# Fitting a minibinder to a Clostridiaceae kinase domain

The target surface covered by the binder stretches from a set of strands and their connecting loop, across further loops, to several helices. It belongs to a protein kinase domain-containing protein from Clostridiaceae, and the 92-residue minibinder meets it mainly with its first and third helices.

Target sequence: MKNLQDHYEGIPVDLRSCKYLGRGHSGQVYLMPDKKVLKVFNSSHSCKREFDILKSVEGSPHFPKAYEMDKYYMIREYVGGTNVKDYLIRHGLSRSFVIRVIELIDDMKKLGFTKLEMRFPHLFVQEDGSLMLIDPRKSYVQDIPYPKSFLRKLKKMGLLQEFIKILNEERPDMDFGVYSHRVI

Starting binder: MTREEEYEYYRKKAAEGLDDFLQDIQDQFNFQKKFGLSDEQVELYKLIKKYARQMKANLDDMDKFLEAFEKWEEAEERLEIIEEDNEGKYKY

In silico complex, binder last:
């Protein structure tokens, strides 16, 4: 436990006052008493990378604000709302939902994301229907011009064809239908 | 910038990106194995690292680079599917 215990040193909040929210790819996530999120990373490299990505997209309504970091921890905005999987199970796929997905994709492209990594565990539907994405990642190697993970989950839920239909009606320039055979 | 200088710049940037990826995926593996990984997940982490190293080793050989990239992408997709399926099964 030495590595994880060392990573908790210097955190400016009493962890006994925080609620554990869960585990990400590279860290453990807590809700602080002031309703901010504390993330404690296994690696200072991962901490700095995630913080720098969130700072690079600061001002977008689709990503949480990052407030501070030091070596192994970061404090960021809490993202509430309903996880997109639970939202789609309860409400089904609507045209308004597809429009919000389009808005997120447009914003990610404007912000310079070359991989549209939109994983269901990281997507939350807000009260106004807008989407927020936690844990954004940038491509290391090659552009992926369509949201492969997102489309795969829609296909698994039986929603992909309706999504593509509405997308083509709203944005025929975003013809992700040509990629549907690659979605598993 | 000359054509040769431009090529070397982008080659250097790709190598740096792959080094960053290799560090990130190793950190992710080390973190996640503390919470338990299946044999398939462990093997997929090994393959992802292997193919990323092959991409880095072949930055000057497009055919070999693309062969490694396709295998890397396949392994990453399989790991992503497993992680998402397990999260749905193990959420409390």
């Amino acid at each position: 436990m030495k590595n994880l215990q060392d990573h908790y040193e210097g955190i400016p909040v009493d962890l006994r006052s925080c609620k554990y929210l869960g585990r990400g790819h590279s860290g453990q996530v807590y809700l602080m008493p002031d309703k901010k999120v504390l993330k404690v990373f296994n690696s200072s490299h991962s901490c700095k990378r995630e913080f720098d990505i969130l700072k690079s997209v600061e001002g977008s309504p689709h990503f949480p604000k990052a407030y501070e970091m030091d070596k192994y921890y970061m404090i960021r905005e809490y993202v509430g709302g309903t996880n997109v999987k639970d939202y789609l199970i309860r409400h089904g796929l609507s045209r308004s939902f597809v429009i919000r997905v389009i808005e997120l994709i447009d914003d990610m492209k404007k912000l310079g994301f070359t991989k549209l990594e939109m994983r269901f565990p990281h997507l939350f539907v807000q009260e106004d229907g807008s989407l927020m994405l936690i844990d954004p990642r940038k491509s290391y190697v090659q552009d992926i011009p369509y949201p492969k993970s997102f489309l795969r989950k829609l296909k698994k839920m039986g929603l992909l064809q309706e999504f593509i239909k509405i997308l083509n009606e709203e944005r025929p320039d975003m013809d992700f239908g040509v990629y549907s055979h690659r979605v598993i | 910038m000359t054509r040769e200088e431009e090529y070397e710049y982008y080659r250097k940037k790709a190598a740096e990106g792959l080094d960053d990826f290799l560090q990130d995926i190793q950190d992710q593996f080390n973190f996640q194995k503390k919470f338990g990984l299946s044999d398939e997940q462990v093997e997929l982490y090994k393959l992802i690292k292997k193919y990323a190293r092959q991409m880095k080793a072949n930055l000057d050989d497009m055919d070999k680079f693309l062969e490694a990239f396709e295998k890397w992408e396949e392994a990453e997709e399989r790991l992503e599917i497993i992680e998402e399926d397990n999260e749905g099964k193990y959420k409390y």

All structures and outcomes here come from computed predictions of the interface, not from binding measurements. Each variant is built on the baseline, the best design so far, and its substitutions carry forward only if it scores above that baseline.

## 1. Phe31 to Ser and Gln32 to Ser

What happens when two neighbours on the binder's first helix become serine?

The variant scores far below the baseline. Phe31 lies against target Arg23, His25, Ser26, Gly27, Gln28 and Asn42, while Gln32 hydrogen-bonds to target Arg23 and the backbone of Gly24 and His25. Serines are probably too small to replace them, but the variant cannot be placed reliably on the target, and neither substitution can be singled out.

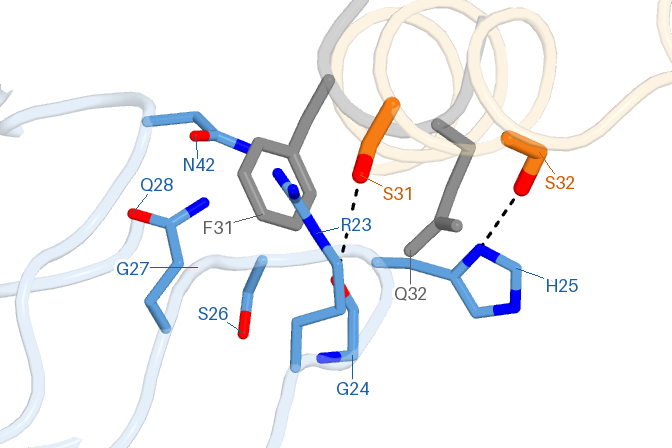
Phe31 to Ser and Gln32 to Ser beside target Arg23 through Gln28 and Asn42, with old side chains gray, new ones orange and target residues blue. Here and below, any dashes link polar atoms that lie close in one sampled model; the text counts only contacts that most of the models share.

## 2. Glu84 to Asp

Does shortening this acid on the binder's third helix matter?

The design scores about level with the baseline, so Glu84 stays. Asp84 still touches target Pro121, but trades a hydrogen bond to Ser149 and a salt bridge to Arg152 for bridges to Arg119 and Lys153, apparently an even exchange.

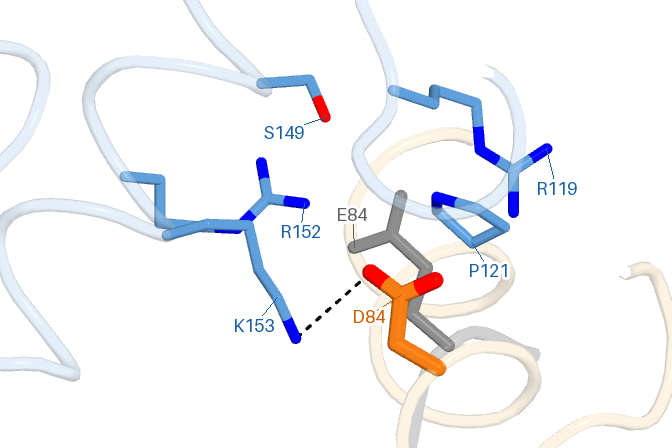
Glu84 to Asp among target Arg119, Pro121, Ser149, Arg152 and Lys153.

## 3. Gln28 to Glu and Glu84 to Asp

What if the same shortening comes with a new acid on the first helix?

This pair scores above the baseline, and both substitutions carry forward. Binder Glu28 stays against target His25 and adds a salt bridge to Arg137, while Asp84 bridges to target Arg119. Since Asp84 alone changes little, the new charge pair is the likely benefit, although the substitutions may cooperate.

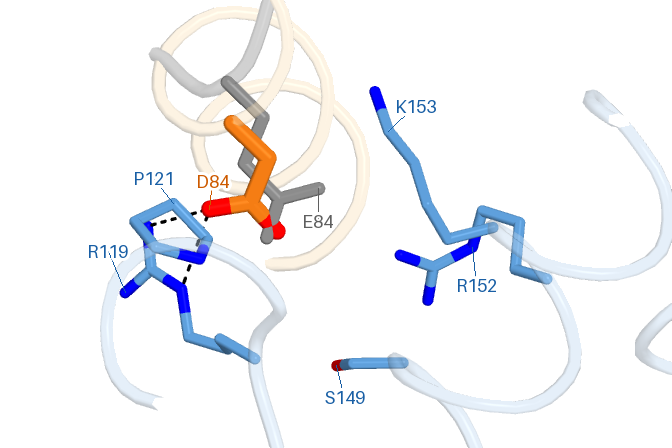
Glu84 to Asp with target Arg119, Pro121, Ser149, Arg152 and Lys153.

## 4. Asp20 to Asn

How does a neutral amide fare at this first-helix position?

It scores below the baseline. Asn20 still rests on target Tyr140 but lacks the aspartate's salt bridge to Lys138, suggesting that charge matters here. Binder Met55 and Phe69 also lose touch with target Val141.

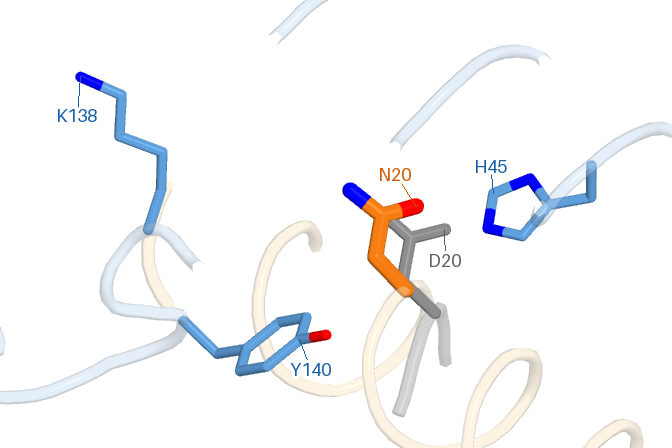
Asp20 to Asn near target His45, Lys138 and Tyr140.

## 5. Glu77 to Gln

What follows when this third-helix side chain keeps its length but becomes neutral?

The result scores below the baseline. Salt bridges to target Lys148 and Arg152 give way to simple contact with Lys148, and this basic patch probably prefers an acid. The bridge from binder Glu28 to target Arg137 disappears too.

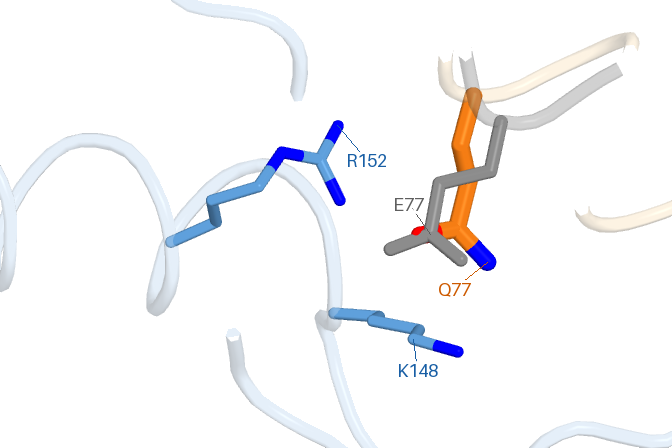
Glu77 to Gln beside target Lys148 and Arg152.

## 6. Asp20 to Glu and Tyr92 to Phe

How does a longer first-helix acid combine with removing the hydroxyl from the binder's last side chain?

Together they score below the baseline. Glu20 touches target His45 and Tyr140 but misses the Lys138 salt bridge. Phe92 keeps target Ile134 and adds Val29. Binder Glu28 also loses its bridge, so lost charge pairing may outweigh the added nonpolar contact.

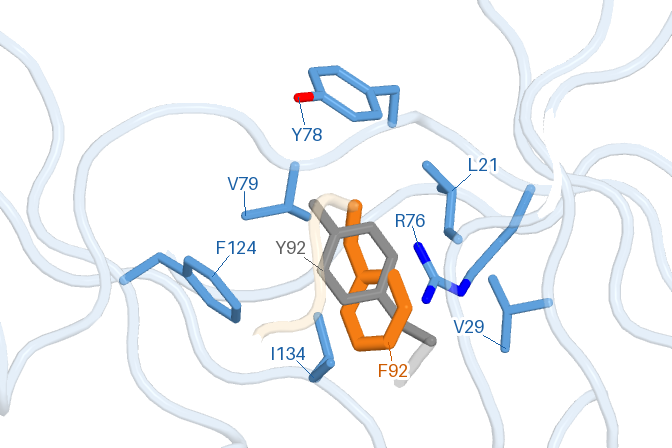
Tyr92 to Phe near target Leu21, Val29 and Ile134, with the old binder laid onto the new pose.

## 7. Gln23 to Ser and Glu77 to Tyr

What comes of a small residue on the first helix and an aromatic one on the third?

This variant scores below the baseline. Binder Ser23 no longer reaches target His45, and Tyr77 lies against target Arg152 in place of two salt bridges. Binder Glu28 and Glu80 lose bridges as well. Either substitution could be responsible.

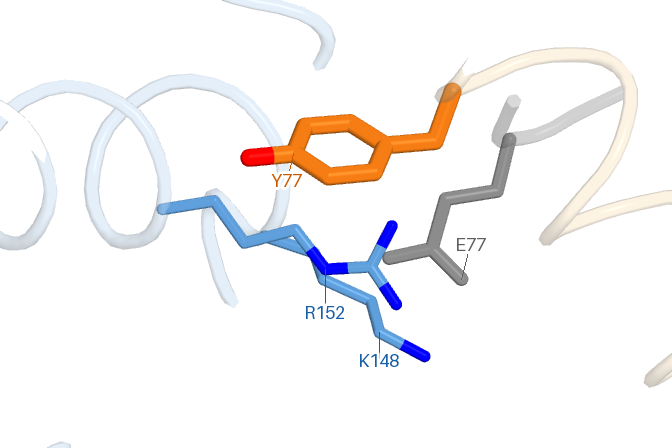
Glu77 to Tyr beside target Lys148 and Arg152.

## 8. Glu28 to Gln and Asp85 to Asn

What if one acid on each contacting helix becomes an amide?

The design scores below the baseline. Binder Gln28 remains on target His25 without the Arg137 bridge, and Asn85 has no lasting contact where aspartate pairs with target Lys153 and Lys156. Both lost charges plausibly contribute.

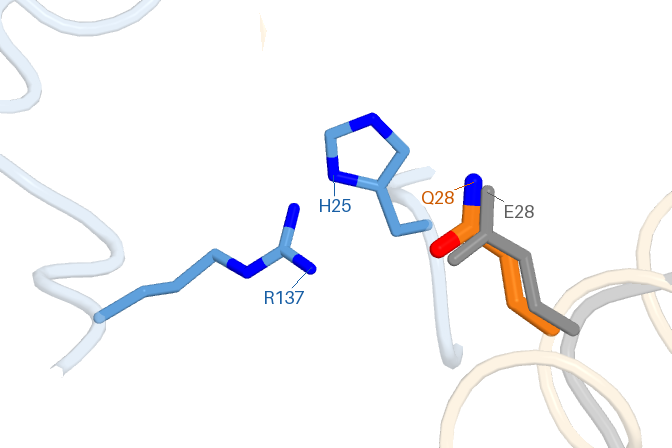
Glu28 to Gln with target His25 and Arg137.

## 9. Tyr9 to His and Gln23 to Arg

How do a smaller ring and a positive charge suit the first helix?

The combination scores below the baseline. His9 loses the tyrosine's hydrogen bond to target Asp143. Binder Arg23 touches target His45 as glutamine does, though its charge may be unwelcome near target Arg49. The two effects cannot be separated.

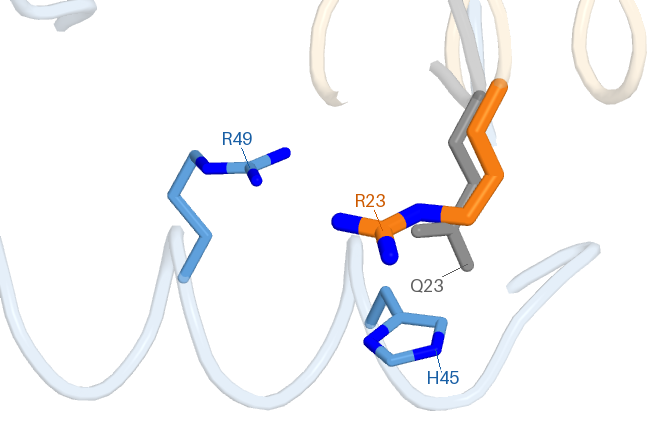
Gln23 to Arg near target His45 and Arg49.

## 10. Tyr90 to Trp

What does a larger ring do in the binder's terminal loop?

It scores below the baseline. Trp90 retains contact with target Gly24 and His25 and adds His122, but binder Glu28 loses its bridge to target Arg137. The extra bulk may shift the surrounding interface.

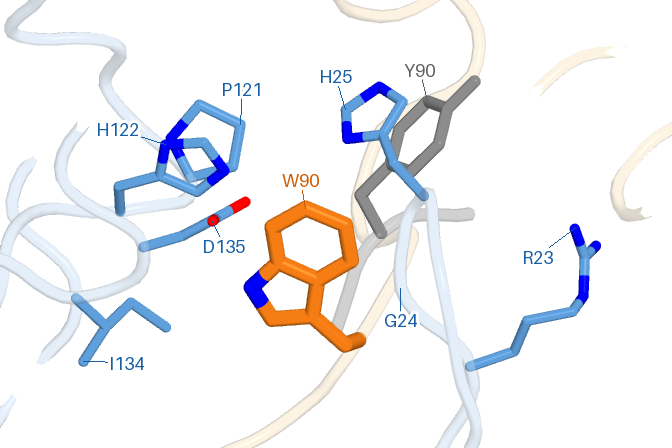
Tyr90 to Trp among target Gly24, His25 and His122.

## 11. Gln23 to Ile and Asp84 to Glu

What happens with a branched hydrophobic residue on the first helix and the original acid restored on the third?

The pair scores below the baseline. Ile23 preserves contact with target His45, while Glu84 leaves target Arg119 and Pro121 to bridge with Arg152. The two acids at position 84 score alike in variant 2, which hints at a cost from isoleucine without establishing it.

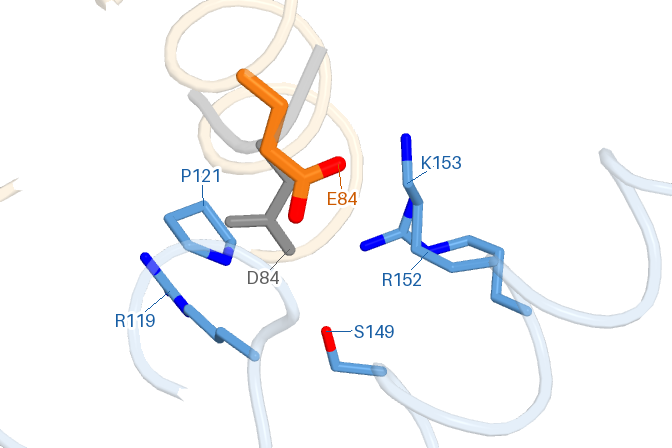
Asp84 to Glu near target Arg119, Pro121 and Arg152.

## 12. Phe35 to Gln

How does a polar side chain compare with this first-helix ring?

Glutamine scores far below the baseline. Both residues touch target Arg23, so the contact partners alone do not explain so large a drop. A flat aromatic face may support the arginine better than a flexible amide does.

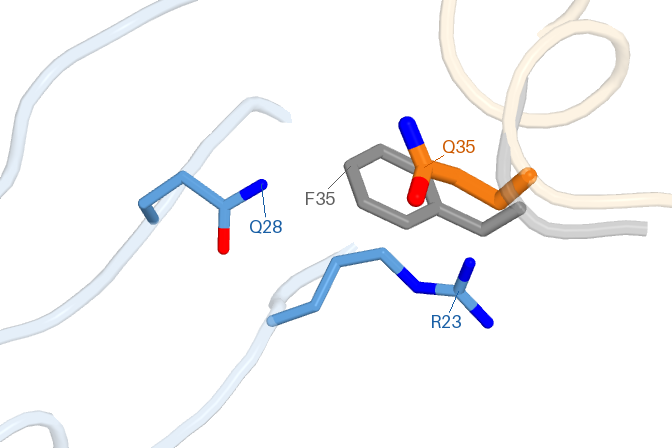
Phe35 to Gln beside target Arg23 and Gln28.

## 13. Phe21 to His

What about a smaller, more polar ring earlier in that helix?

The variant scores above the baseline, and His21 is kept. Either ring contacts target Tyr140, leaving no clear local explanation. Adjustments elsewhere may help: binder Tyr10 meets target Val141, binder Asp20 meets target Arg49, and binder Asp27 hydrogen-bonds to target Ser46, although other contacts are lost.

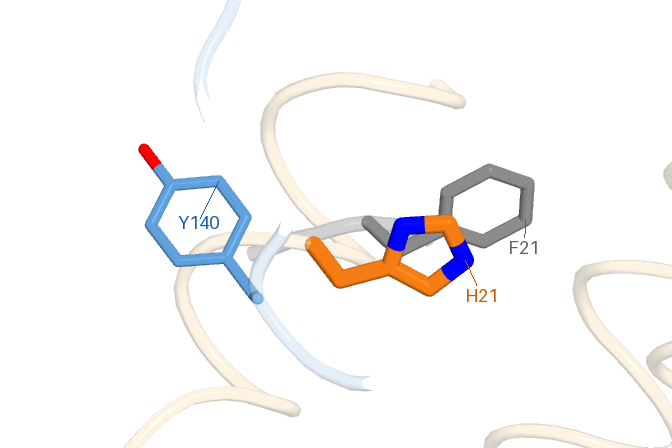
Phe21 to His beside target Tyr140.

## 14. Glu76 to Leu and Glu77 to Asp

What results when one third-helix acid turns hydrophobic and its neighbour shortens?

This design scores above the baseline and replaces it. Leu76 rests against target Gln142, whereas Glu76 has no stable partner. Asp77 bridges to target Lys148 and Arg152, where Glu77 in the preceding baseline pairs only with Lys148. Binder Tyr10 also gains a hydrogen bond to the backbone of target Asp143. Either substitution, or both, may supply the gain.

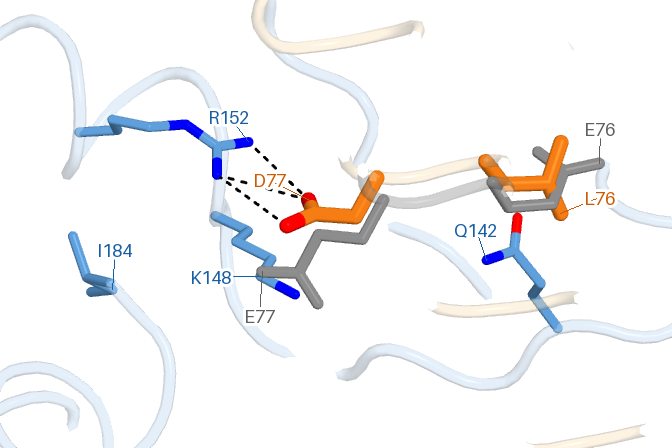
Glu76 to Leu and Glu77 to Asp near target Gln142, Lys148 and Arg152.

## 15. Asp20 to Asn and Glu87 to Asp

How does the amide at position 20 fare alongside a shorter acid late in the third helix?

The variant scores far below the baseline. Asn20 stays on target Tyr140, but Asp87 loses the glutamate's salt bridges to target Lys85 and Lys153. Binder Tyr9 and Tyr10 lose their hydrogen bonds to target Asp143. Asn20 alone costs less in variant 4, on an earlier baseline, so the shorter reach at position 87 may add to the damage.

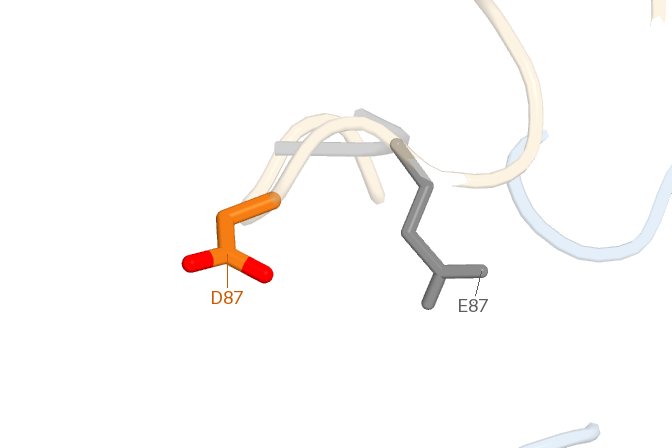
Glu87 to Asp, with the old binder laid onto the new pose and no target residue close enough to draw.

## The resulting design and what the target wants

Variant 14 is the best overall and scores far above the starting design. It carries Phe21 to His, Gln28 to Glu, Glu76 to Leu, Glu77 to Asp and Glu84 to Asp, and its interface is predicted with confidence.

Final binder: MTREEEYEYYRKKAAEGLDDHLQDIQDEFNFQKKFGLSDEQVELYKLIKKYARQMKANLDDMDKFLEAFEKWEEALDRLEIIEDDNEGKYKY

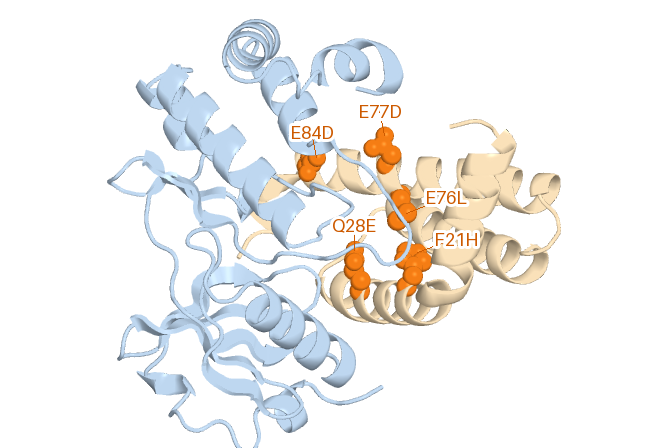
The whole final complex, with the target pale blue, the binder pale orange and side chains that differ from the start as orange spheres.

On the binder's first helix, the predictions favor aromatic Phe31 and Phe35 with hydrogen-bonding Gln32 against the target stretch from Arg23 to Gln28. Acids at binder positions 24 and 28 pair with target Arg49 and Arg137, and tyrosines at 9 and 10 hydrogen-bond to target Asp143. Near target Tyr140, aspartate is preferred at binder position 20 and histidine at 21.

On the third helix, they favor Leu76 against target Gln142, followed by acids facing the target's lysines and arginines: Asp77, Glu80, Glu83, Asp84, Asp85 and Glu87. Length appears to matter site by site, with short acids accommodated at 77 and 84 and the longer one reaching its partners at 87.

The predictions argue against neutralizing acids that form salt bridges, shrinking the binder's Phe31 and Gln32 together, replacing the ring at 35 with an amide, or enlarging the ring at 90.